# Substitutions in a minibinder against prophage PssSM-03 Orf43

The target is Orf43 of the Pseudomonas prophage PssSM-03.

Target sequence, possibly a single domain: MKTEEINFKMTWARCVDAQENVVRGQQRALESYDSRAASLAFGPYKLECFLERLKARYYSPWLKLEGIEAAKIYLINKHHWLPGAVKDVQKADLLLILHEELVDLSLSKEEFSPVHDWSQMQECYPKLLKSANIQE

Starting minibinder: SNSEEEEANAKNKRLFAELLRQKDATFRRMIKLDEEFGDEEGFDEALALYIGIRQAKRAAEGRIQ

A model of the two together, with the target as the first chain:
Amino acid sequence: MKTEEINFKMTWARCVDAQENVVRGQQRALESYDSRAASLAFGPYKLECFLERLKARYYSPWLKLEGIEAAKIYLINKHHWLPGAVKDVQKADLLLILHEELVDLSLSKEEFSPVHDWSQMQECYPKLLKSANIQE
Amino acid sequence: SNSEEEEANAKNKRLFAELLRQKDATFRRMIKLDEEFGDEEGFDEALALYIGIRQAKRAAEGRIQ
């Protein structure tokens, strides 16, 4: 049983807020600013959900892992690397490094609920729902 | 006229700046309600306000020339 709780609403809000500055500079896309910010936030949001799952998967009573540390363990195991291979990996690198995992990641209904609640009327929503790969 | 257009633009820039400050303040309050207090109802209220502020901020930004 996982002893940490993540606030998915706050996590989604943080991801969307971070993308607002990006979309402000681009202006006048065919899509509304809200919809474009949500589109750009979804990858980072999946990453946060993935990292939480890794932290739970690698749980131990003697070592509490941060998300980046859990990601490094995952990469070492996936590629059969020595720890030195991931020494300089930063959290900002993970969107690219884990792109395939994030594309394939199936969000739970709970993980997706803030996206549904916030973005269900936005132009991007059908794409986000499809990309969420939600399993019944 | 150019003067009226310039004054309207200046007003929208001031409104944008104020809404940006309110957005940041509300976002920080959301963090505090979530992490420090665990106040779910307060958090949901702040989130709704945050969403509304973001919409108003973007509308003001769209009017700036």
């Amino acid at each position: 049983m996982k002893t940490e709780e993540i606030n998915f609403k706050m996590t989604w809000a943080r991801c969307v807020d971070a993308q607002e500055n990006v979309v402000r500079g681009q202006q006048r896309a065919l899509e509304s600013y809200d919809s474009r910010a949500a589109s750009l936030a979804f990858g980072p949001y999946k990453l946060e959900c993935f990292l939480e799952r890794l932290k739970a998967r690698y749980y131990s009573p003697w070592l509490k892992l941060e998300g980046i540390e859990a990601a490094k363990i995952y990469l070492i195991n996936k590629h059969h690397w020595l720890p030195g291979a991931v020494k300089d990996v930063q959290k900002a690198d993970l969107l690219l490094i884990l792109h395939e995992e994030l594309v394939d990641l199936s969000l739970s209904k709970e993980e997706f609920s803030p996206v549904h609640d916030w973005s269900q009327m936005q132009e991007c929503y059908p794409k986000l729902l499809k990309s969420a790969n939600i399993q019944e | 006229s150019n003067s009226e257009e310039e004054e309207a633009n200046a007003k929208n820039k001031r409104l944008f700046a104020e809404l940006l400050r309110q957005k940041d303040a509300t976002f920080r309050r959301m963090i505090k309600l979530d992490e420090e207090f665990g106040d779910e109802e307060g958090f949901d209220e702040a989130l709704a306000l945050y969403i509304g502020i973001r919409q108003a901020k973007r509308a003001a930004e769209g009017r700036i020339q």

All structures here are predictions, and whether a substitution helps, harms or preserves binding is computed, not measured.

## F43T

Problem: What does F43T, in the binder's second helix, do to the starting design?

Solution: The variant ranks far lower. Phe43 rests against the target's Asn7, Lys9 and Met10, and with threonine the binder has no reliable placement. The small polar side chain probably cannot cover the same surface. The starting design remains the incumbent, the best so far.

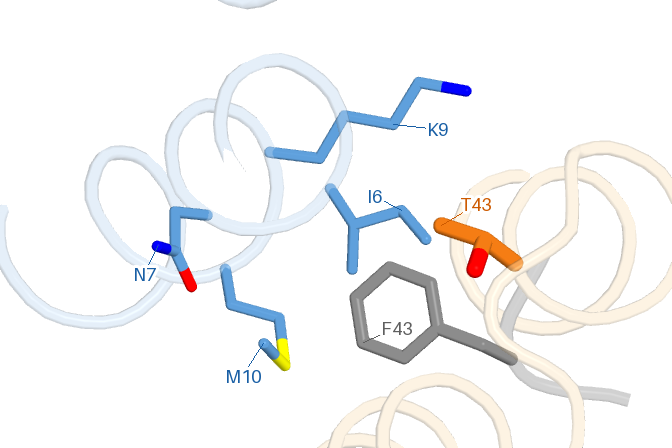
F43T beside target Asn7, Lys9 and Met10, with the old side chain gray, the new one orange and target residues blue. Here and below, any dashes link polar atoms that lie close in one sampled model; the text follows the consensus of the predictions, so the two can differ.

## D34L and R58K

Problem: How does D34L in the first helix fare alongside R58K in the second?

Solution: The pair ranks far lower and is dropped. Binder Asp34 hydrogen-bonds to target Asn7, while binder Arg58 forms a salt bridge with the target's own Asp34. Leucine cannot make that hydrogen bond, and lysine keeps the charge with different geometry. The new complex is uncertain, and either substitution could be responsible.

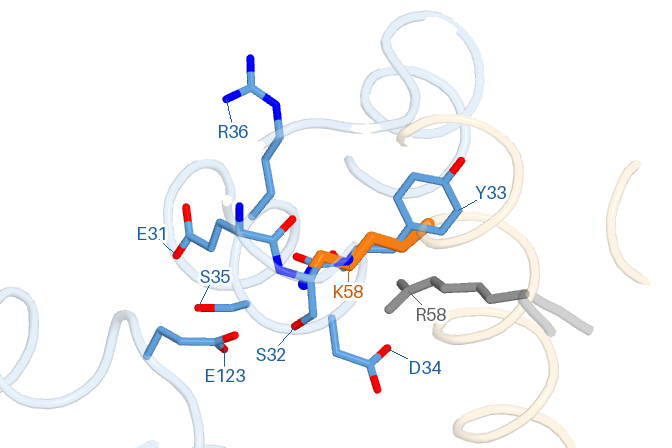
R58K, overlaid on the earlier pose, near target Ser32, Tyr33 and Asp34.

## K23F and F27W

Problem: What follows from K23F and F27W, a turn apart in the first helix?

Solution: This variant ranks far below the incumbent. Lys23 pairs with target Asp17, and Phe27 lies across target Met10, Ala13, Arg14 and Asp17. No dependable complex emerges after the change, perhaps because the salt bridge is gone, the tryptophan is too bulky, or both.

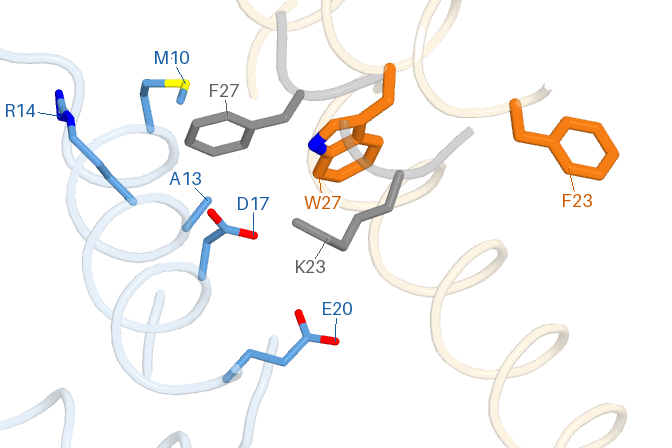
K23F and F27W, overlaid on the earlier pose, with target Met10, Arg14, Asp17 and Glu20.

## Y50A

Problem: What happens when Y50A trims a second-helix ring to a methyl group?

Solution: The design ranks much lower. Tyr50 donates a hydrogen bond to target Asp17 and leans on target Trp118. Alanine has neither hydroxyl nor ring, which likely explains why the binder no longer docks convincingly.

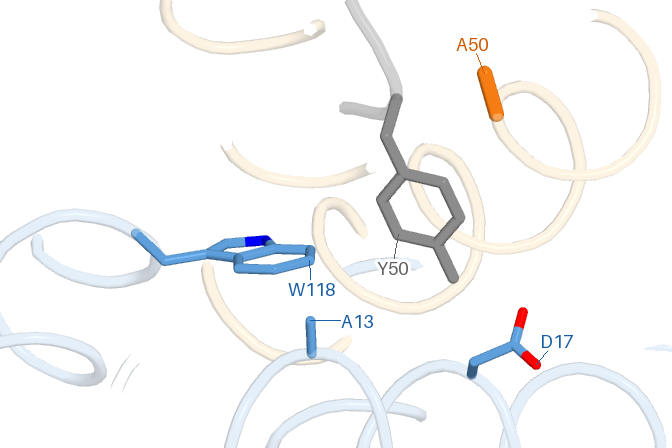
Y50A, overlaid on the earlier pose, with target Ala13, Asp17 and Trp118.

## F27V

Problem: How does a smaller hydrophobic side chain, F27V, compare?

Solution: It ranks far lower, with no trustworthy pose. Phenylalanine spans the target helix from Met10 to Asp17. Valine is probably too short for that, and its branching near the backbone also suits a helix less well.

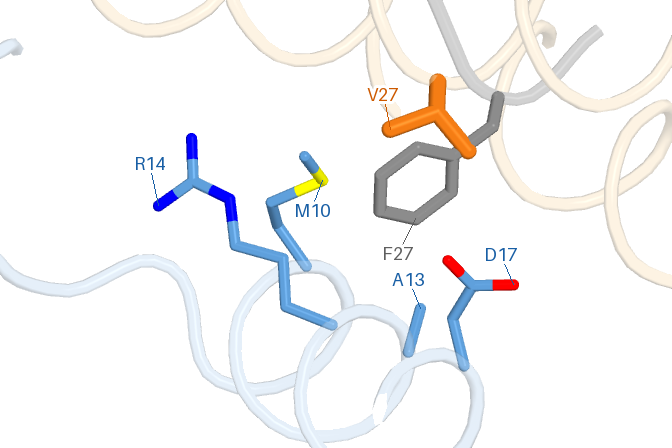
F27V against target Met10, Ala13, Arg14 and Asp17.

## Y50I

Problem: Where does Y50I, with more bulk than alanine, place the design?

Solution: Far lower than the incumbent. Isoleucine lacks the hydroxyl that Tyr50 offers target Asp17 and the flat ring it offers Trp118, and the binder's position becomes uncertain. Hydrophobic character alone appears insufficient here.

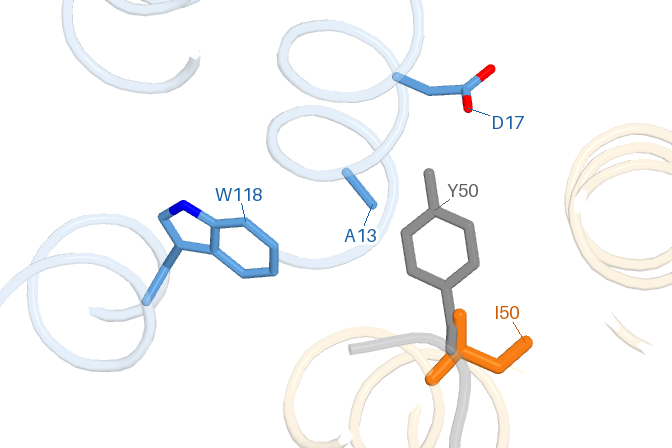
Y50I beside target Ala13, Asp17 and Trp118.

## R54F

Problem: What comes of R54F, which trades a charge for a ring in the second helix?

Solution: The result ranks far lower, leaving the starting design in place. Arg54 forms salt bridges with target Glu20 and Asp34, whereas the variant finds no clear pose. A nonpolar ring is presumably a poor partner for those carboxylates.

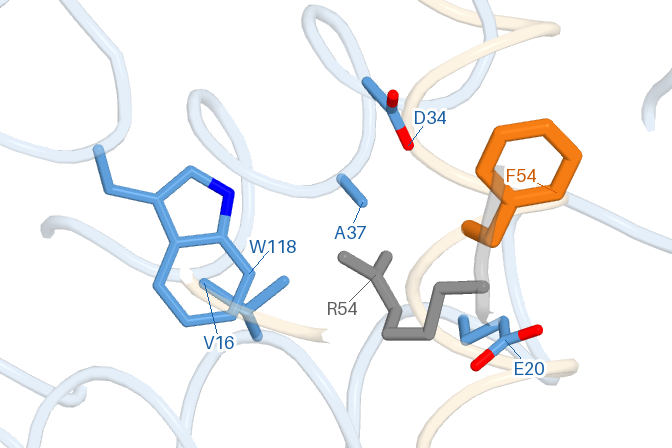
R54F, overlaid on the earlier pose, among target Val16, Glu20, Asp34 and Trp118.

## K57M

Problem: How does the second helix respond when K57M removes a charge?

Solution: This variant ranks far higher and becomes the incumbent. Lys57 forms a salt bridge with target Glu20, while methionine only grazes Glu20 and Tyr33. Binder Lys23 also ends up near the like charge of target Arg24. These contacts do not explain the gain, though an uncharged side chain may be easier to shield from water here.

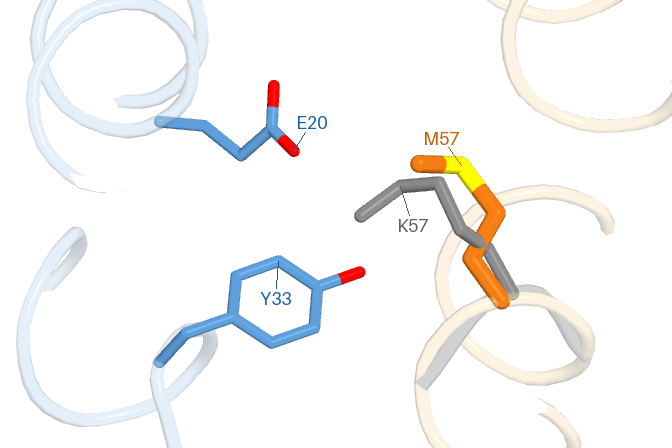
K57M with target Glu20 and Tyr33, the old binder overlaid on the new pose.

## F27Y

Problem: With Met57 carried forward, what does the added hydroxyl of F27Y do?

Solution: Tyrosine ranks lower, so Phe27 stays. The ring still meets target Met10, Arg14 and Asp17 but loses Ala13. Accommodating the hydroxyl may shift it out of a close fit over that small residue.

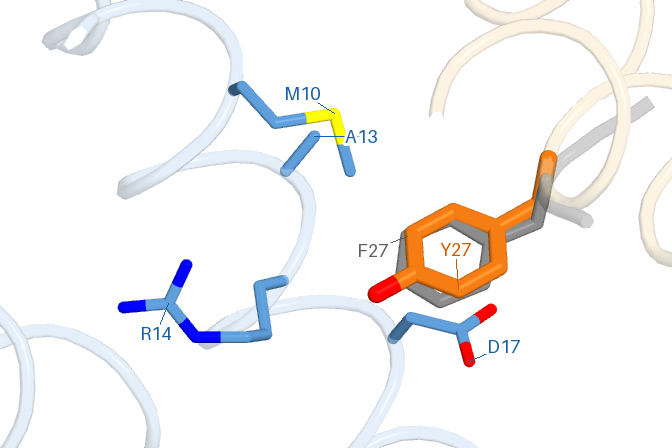
F27Y against target Met10, Ala13, Arg14 and Asp17.

## E61V

Problem: What is the effect of E61V, late in the second helix?

Solution: It ranks higher, and Val61 joins Met57 in the incumbent. Glutamate and valine both sit against target Tyr33. With the partner unchanged, a plausible reason is that valine offers the ring a more nonpolar surface in this setting.

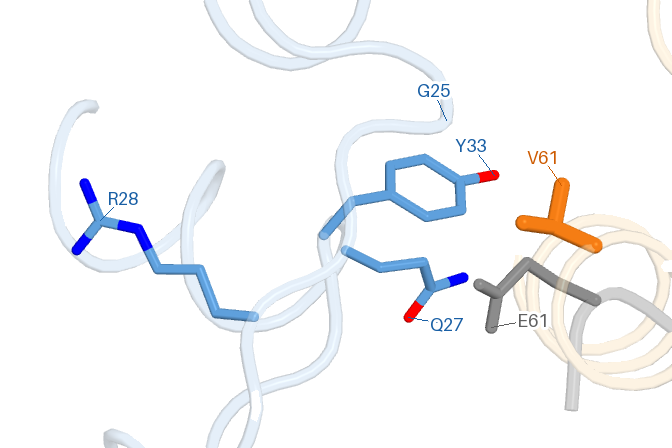
E61V near target Gln27, Arg28 and Tyr33.

## K11A

Problem: Does K11A, early in the first helix, move the ranking?

Solution: The variant ranks about level and is not adopted. Neither lysine nor alanine keeps a steady contact with the target, and both suit a helix, so there is probably little to gain or lose.

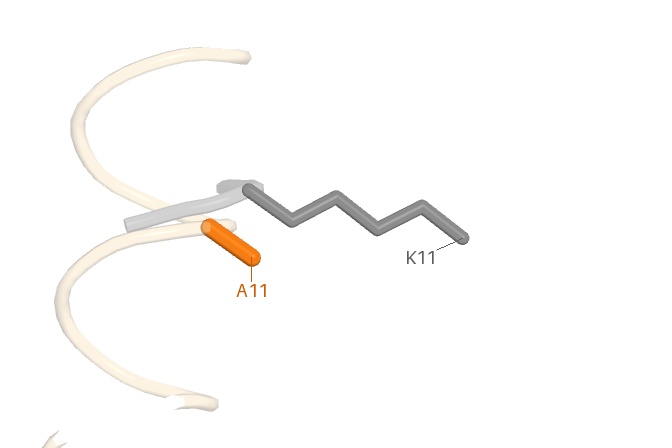
K11A, with no target residue close enough to draw.

## R58L and V61I

Problem: How do R58L and V61I perform together in the second helix?

Solution: They rank far lower and are set aside. In the incumbent, Arg58 touches target Ser32 and Asp34 and pairs with Glu123. Leucine lies against Tyr33 and Asp34 without that salt bridge. Ile61 loses valine's contact with target Tyr33 and merely brushes Gln27. Either loss might matter, and a salt bridge gained between binder Arg54 and target Glu20 evidently does not compensate.

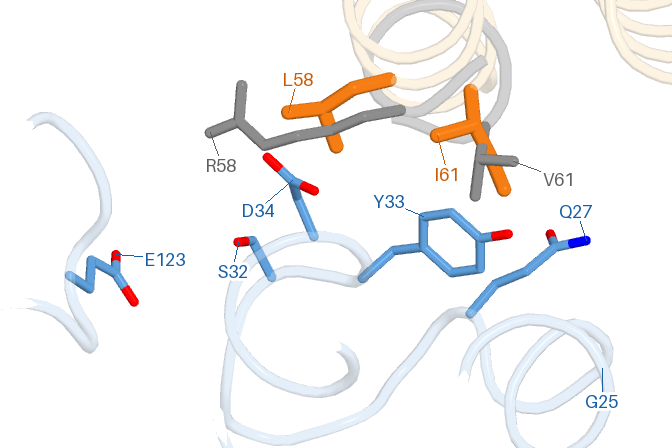
R58L and V61I among target Gln27, Ser32, Tyr33, Asp34 and Glu123.

## M30V

Problem: What does M30V do in the first helix?

Solution: Valine ranks much lower than methionine. Met30 nestles against target Met10, and the variant cannot be placed with confidence. A long, flexible side chain seems to reach a surface that a short, branched one cannot.

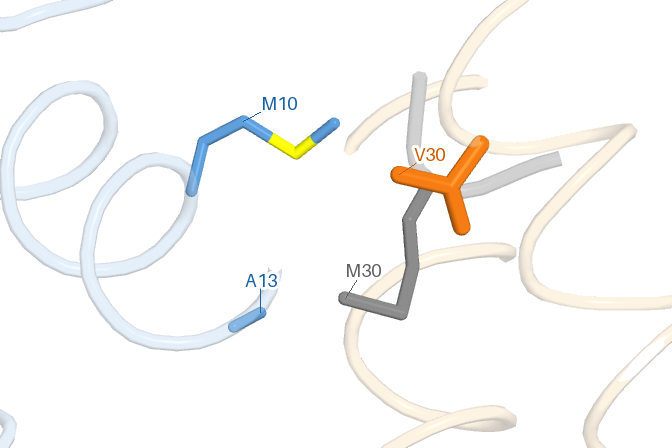
M30V beside target Met10 and Ala13.

## F27Q

Problem: How does a polar amide, F27Q, compare with the ring?

Solution: It ranks far lower, and the incumbent holds. Phenylalanine's contacts with target Met10, Ala13, Arg14 and Asp17 give way to an unresolved pose. Although this patch includes charged residues, it apparently favors a broad nonpolar face over a hydrogen-bonding group.

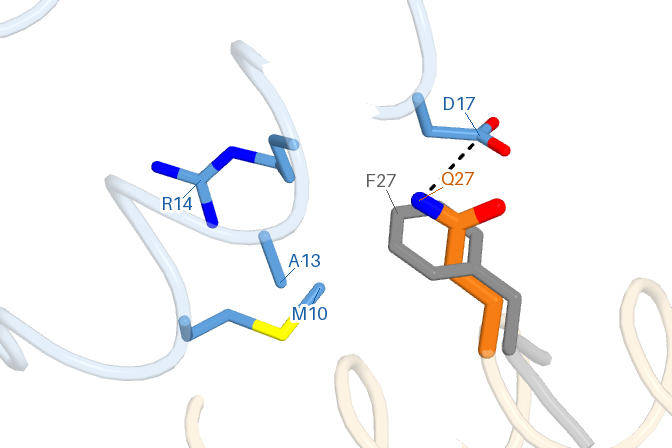
F27Q against target Met10, Ala13, Arg14 and Asp17.

## R58S and V61E

Problem: What happens when R58S accompanies V61E, which restores the original glutamate?

Solution: The combination ranks higher and takes over as incumbent. Serine gives up arginine's salt bridge to target Glu123 but hydrogen-bonds to the backbone of target Asp34. Glu61 keeps the contact with target Tyr33 and adds a salt bridge to Arg36.

Elsewhere, binder Leu20 gains contact with target Glu20, and binder Arg54 with target Val16 and Asp34. Target Arg24 loses both its contact with binder Phe16 and its closeness to binder Lys23. Since valine beats glutamate when Arg58 is present, the preference at position 61 may depend on its neighbor, but neither substitution can be credited alone.

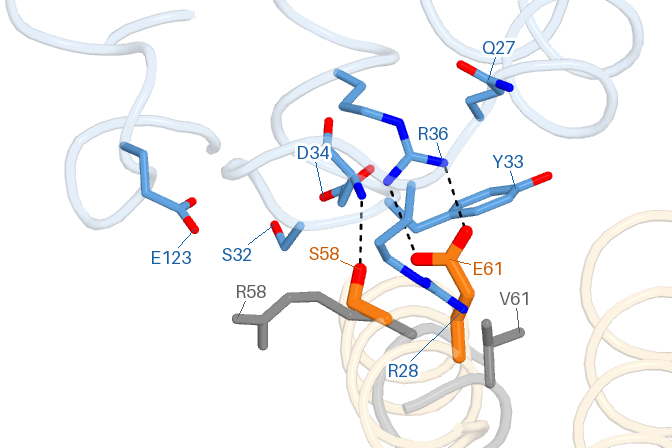
R58S and V61E among target Tyr33, Asp34, Arg36 and Glu123.

## E35D

Problem: On this new background, what does E35D, a shorter acid in the first helix, change?

Solution: The ranking is essentially unchanged, and Glu35 stays. Neither side chain engages the target consistently and the charge is preserved, which probably accounts for the tie.

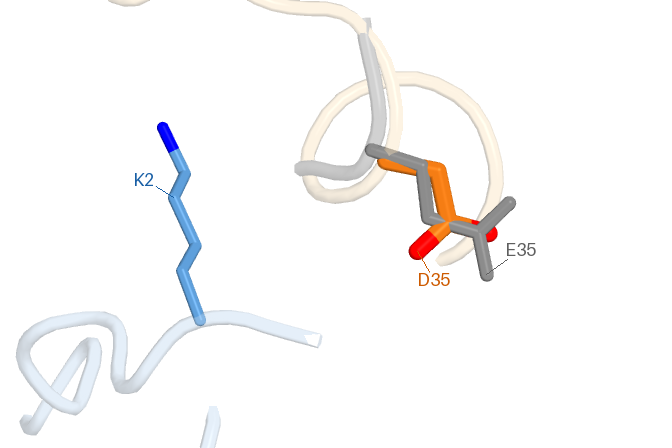
E35D with target Lys2.

## Y50K and I51T

Problem: How do the adjacent second-helix substitutions Y50K and I51T fare?

Solution: Together they rank far lower. Tyr50 and Ile51 both press on target Trp118, and the tyrosine also hydrogen-bonds to Asp17. Lysine could in principle pair with that acid, yet no credible pose appears. Lost packing around Trp118 is a likely cause, though the two effects cannot be separated.

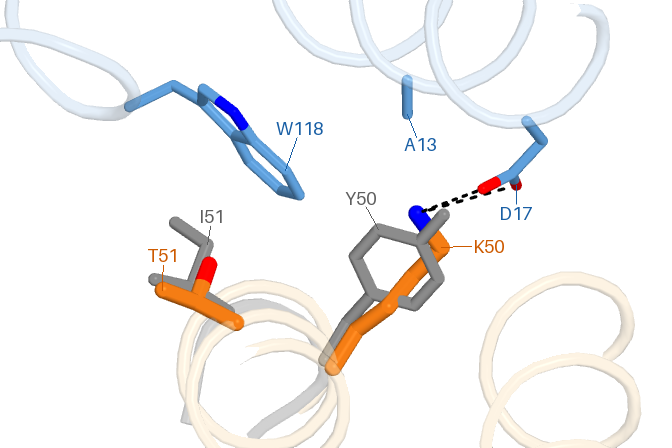
Y50K and I51T beside target Ala13, Asp17 and Trp118.

## D34N

Problem: What results when D34N neutralizes the binder's Asp34?

Solution: The two designs rank about equally, so aspartate is retained. Asparagine loses a salt bridge to target Lys2 but keeps the hydrogen bond to Asn7 and the packing against Asn7 and Met10. The charge therefore looks dispensable.

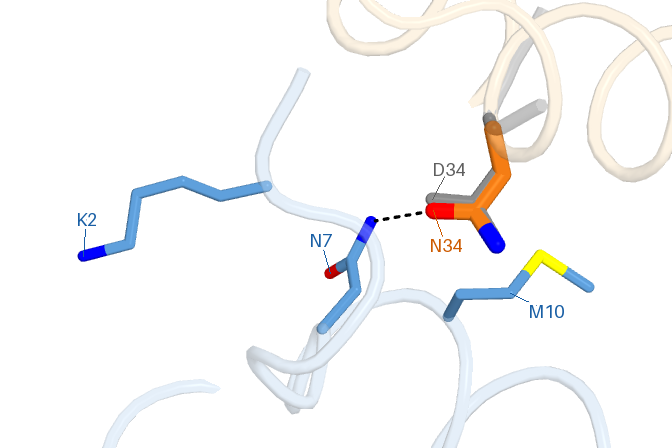
Binder D34N with target Lys2, Asn7 and Met10.

## I31V and I51P

Problem: Where do I31V in the first helix and I51P in the second leave the design?

Solution: It ranks lower, and neither is kept. Ile31 only skims target Met10, whereas valine settles against Met10 and Arg14. Pro51 still meets target Trp118, but binder Tyr50 loses its packing on Asp17. Proline may distort the helix, although this pair does not isolate its effect.

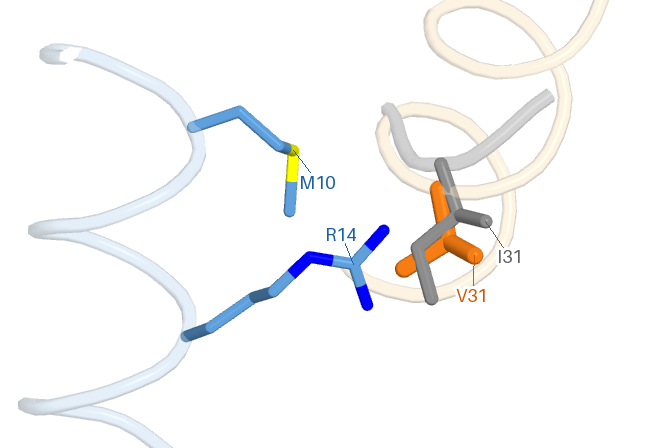
I31V near target Met10 and Arg14.

## What this target wants from a binder

The best design carries K57M and R58S, with position 61 back at glutamate. It ranks far higher than the start, and its interface is predicted with confidence.

Final sequence: SNSEEEEANAKNKRLFAELLRQKDATFRRMIKLDEEFGDEEGFDEALALYIGIRQAMSAAEGRIQ

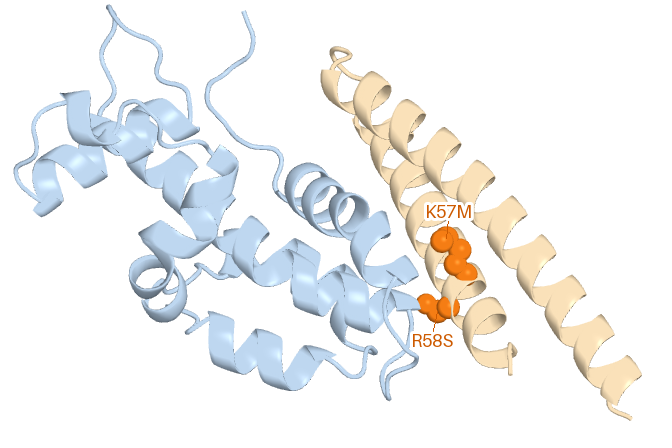
The final complex, with the target pale blue, the binder pale orange and side chains that differ from the start as orange spheres.

The predictions favor a nonpolar core, with binder Phe27, Met30 and Phe43 gathered around target Met10, and binder Tyr50 and Ile51 against target Trp118. Position 27 does best with a plain phenyl ring, position 30 with a long flexible chain, and position 50 with a ring whose hydroxyl reaches target Asp17.

Around that core, they favor a hydrogen-bonding side chain at binder position 34, charged or not, and arginine at 54 facing target Asp34. Binder Lys23 and Asp44 also form modelled salt bridges, though neither is tested alone. Near target Tyr33, the preferred arrangement is an uncharged Met57 with Ser58 and Glu61 as a pair.

The predictions argue against shrinking the core side chains at 27, 30, 43 and 50, replacing Arg54 with a nonpolar ring, or combining Leu58 with Ile61. Less certainly, they also discourage proline within the second helix.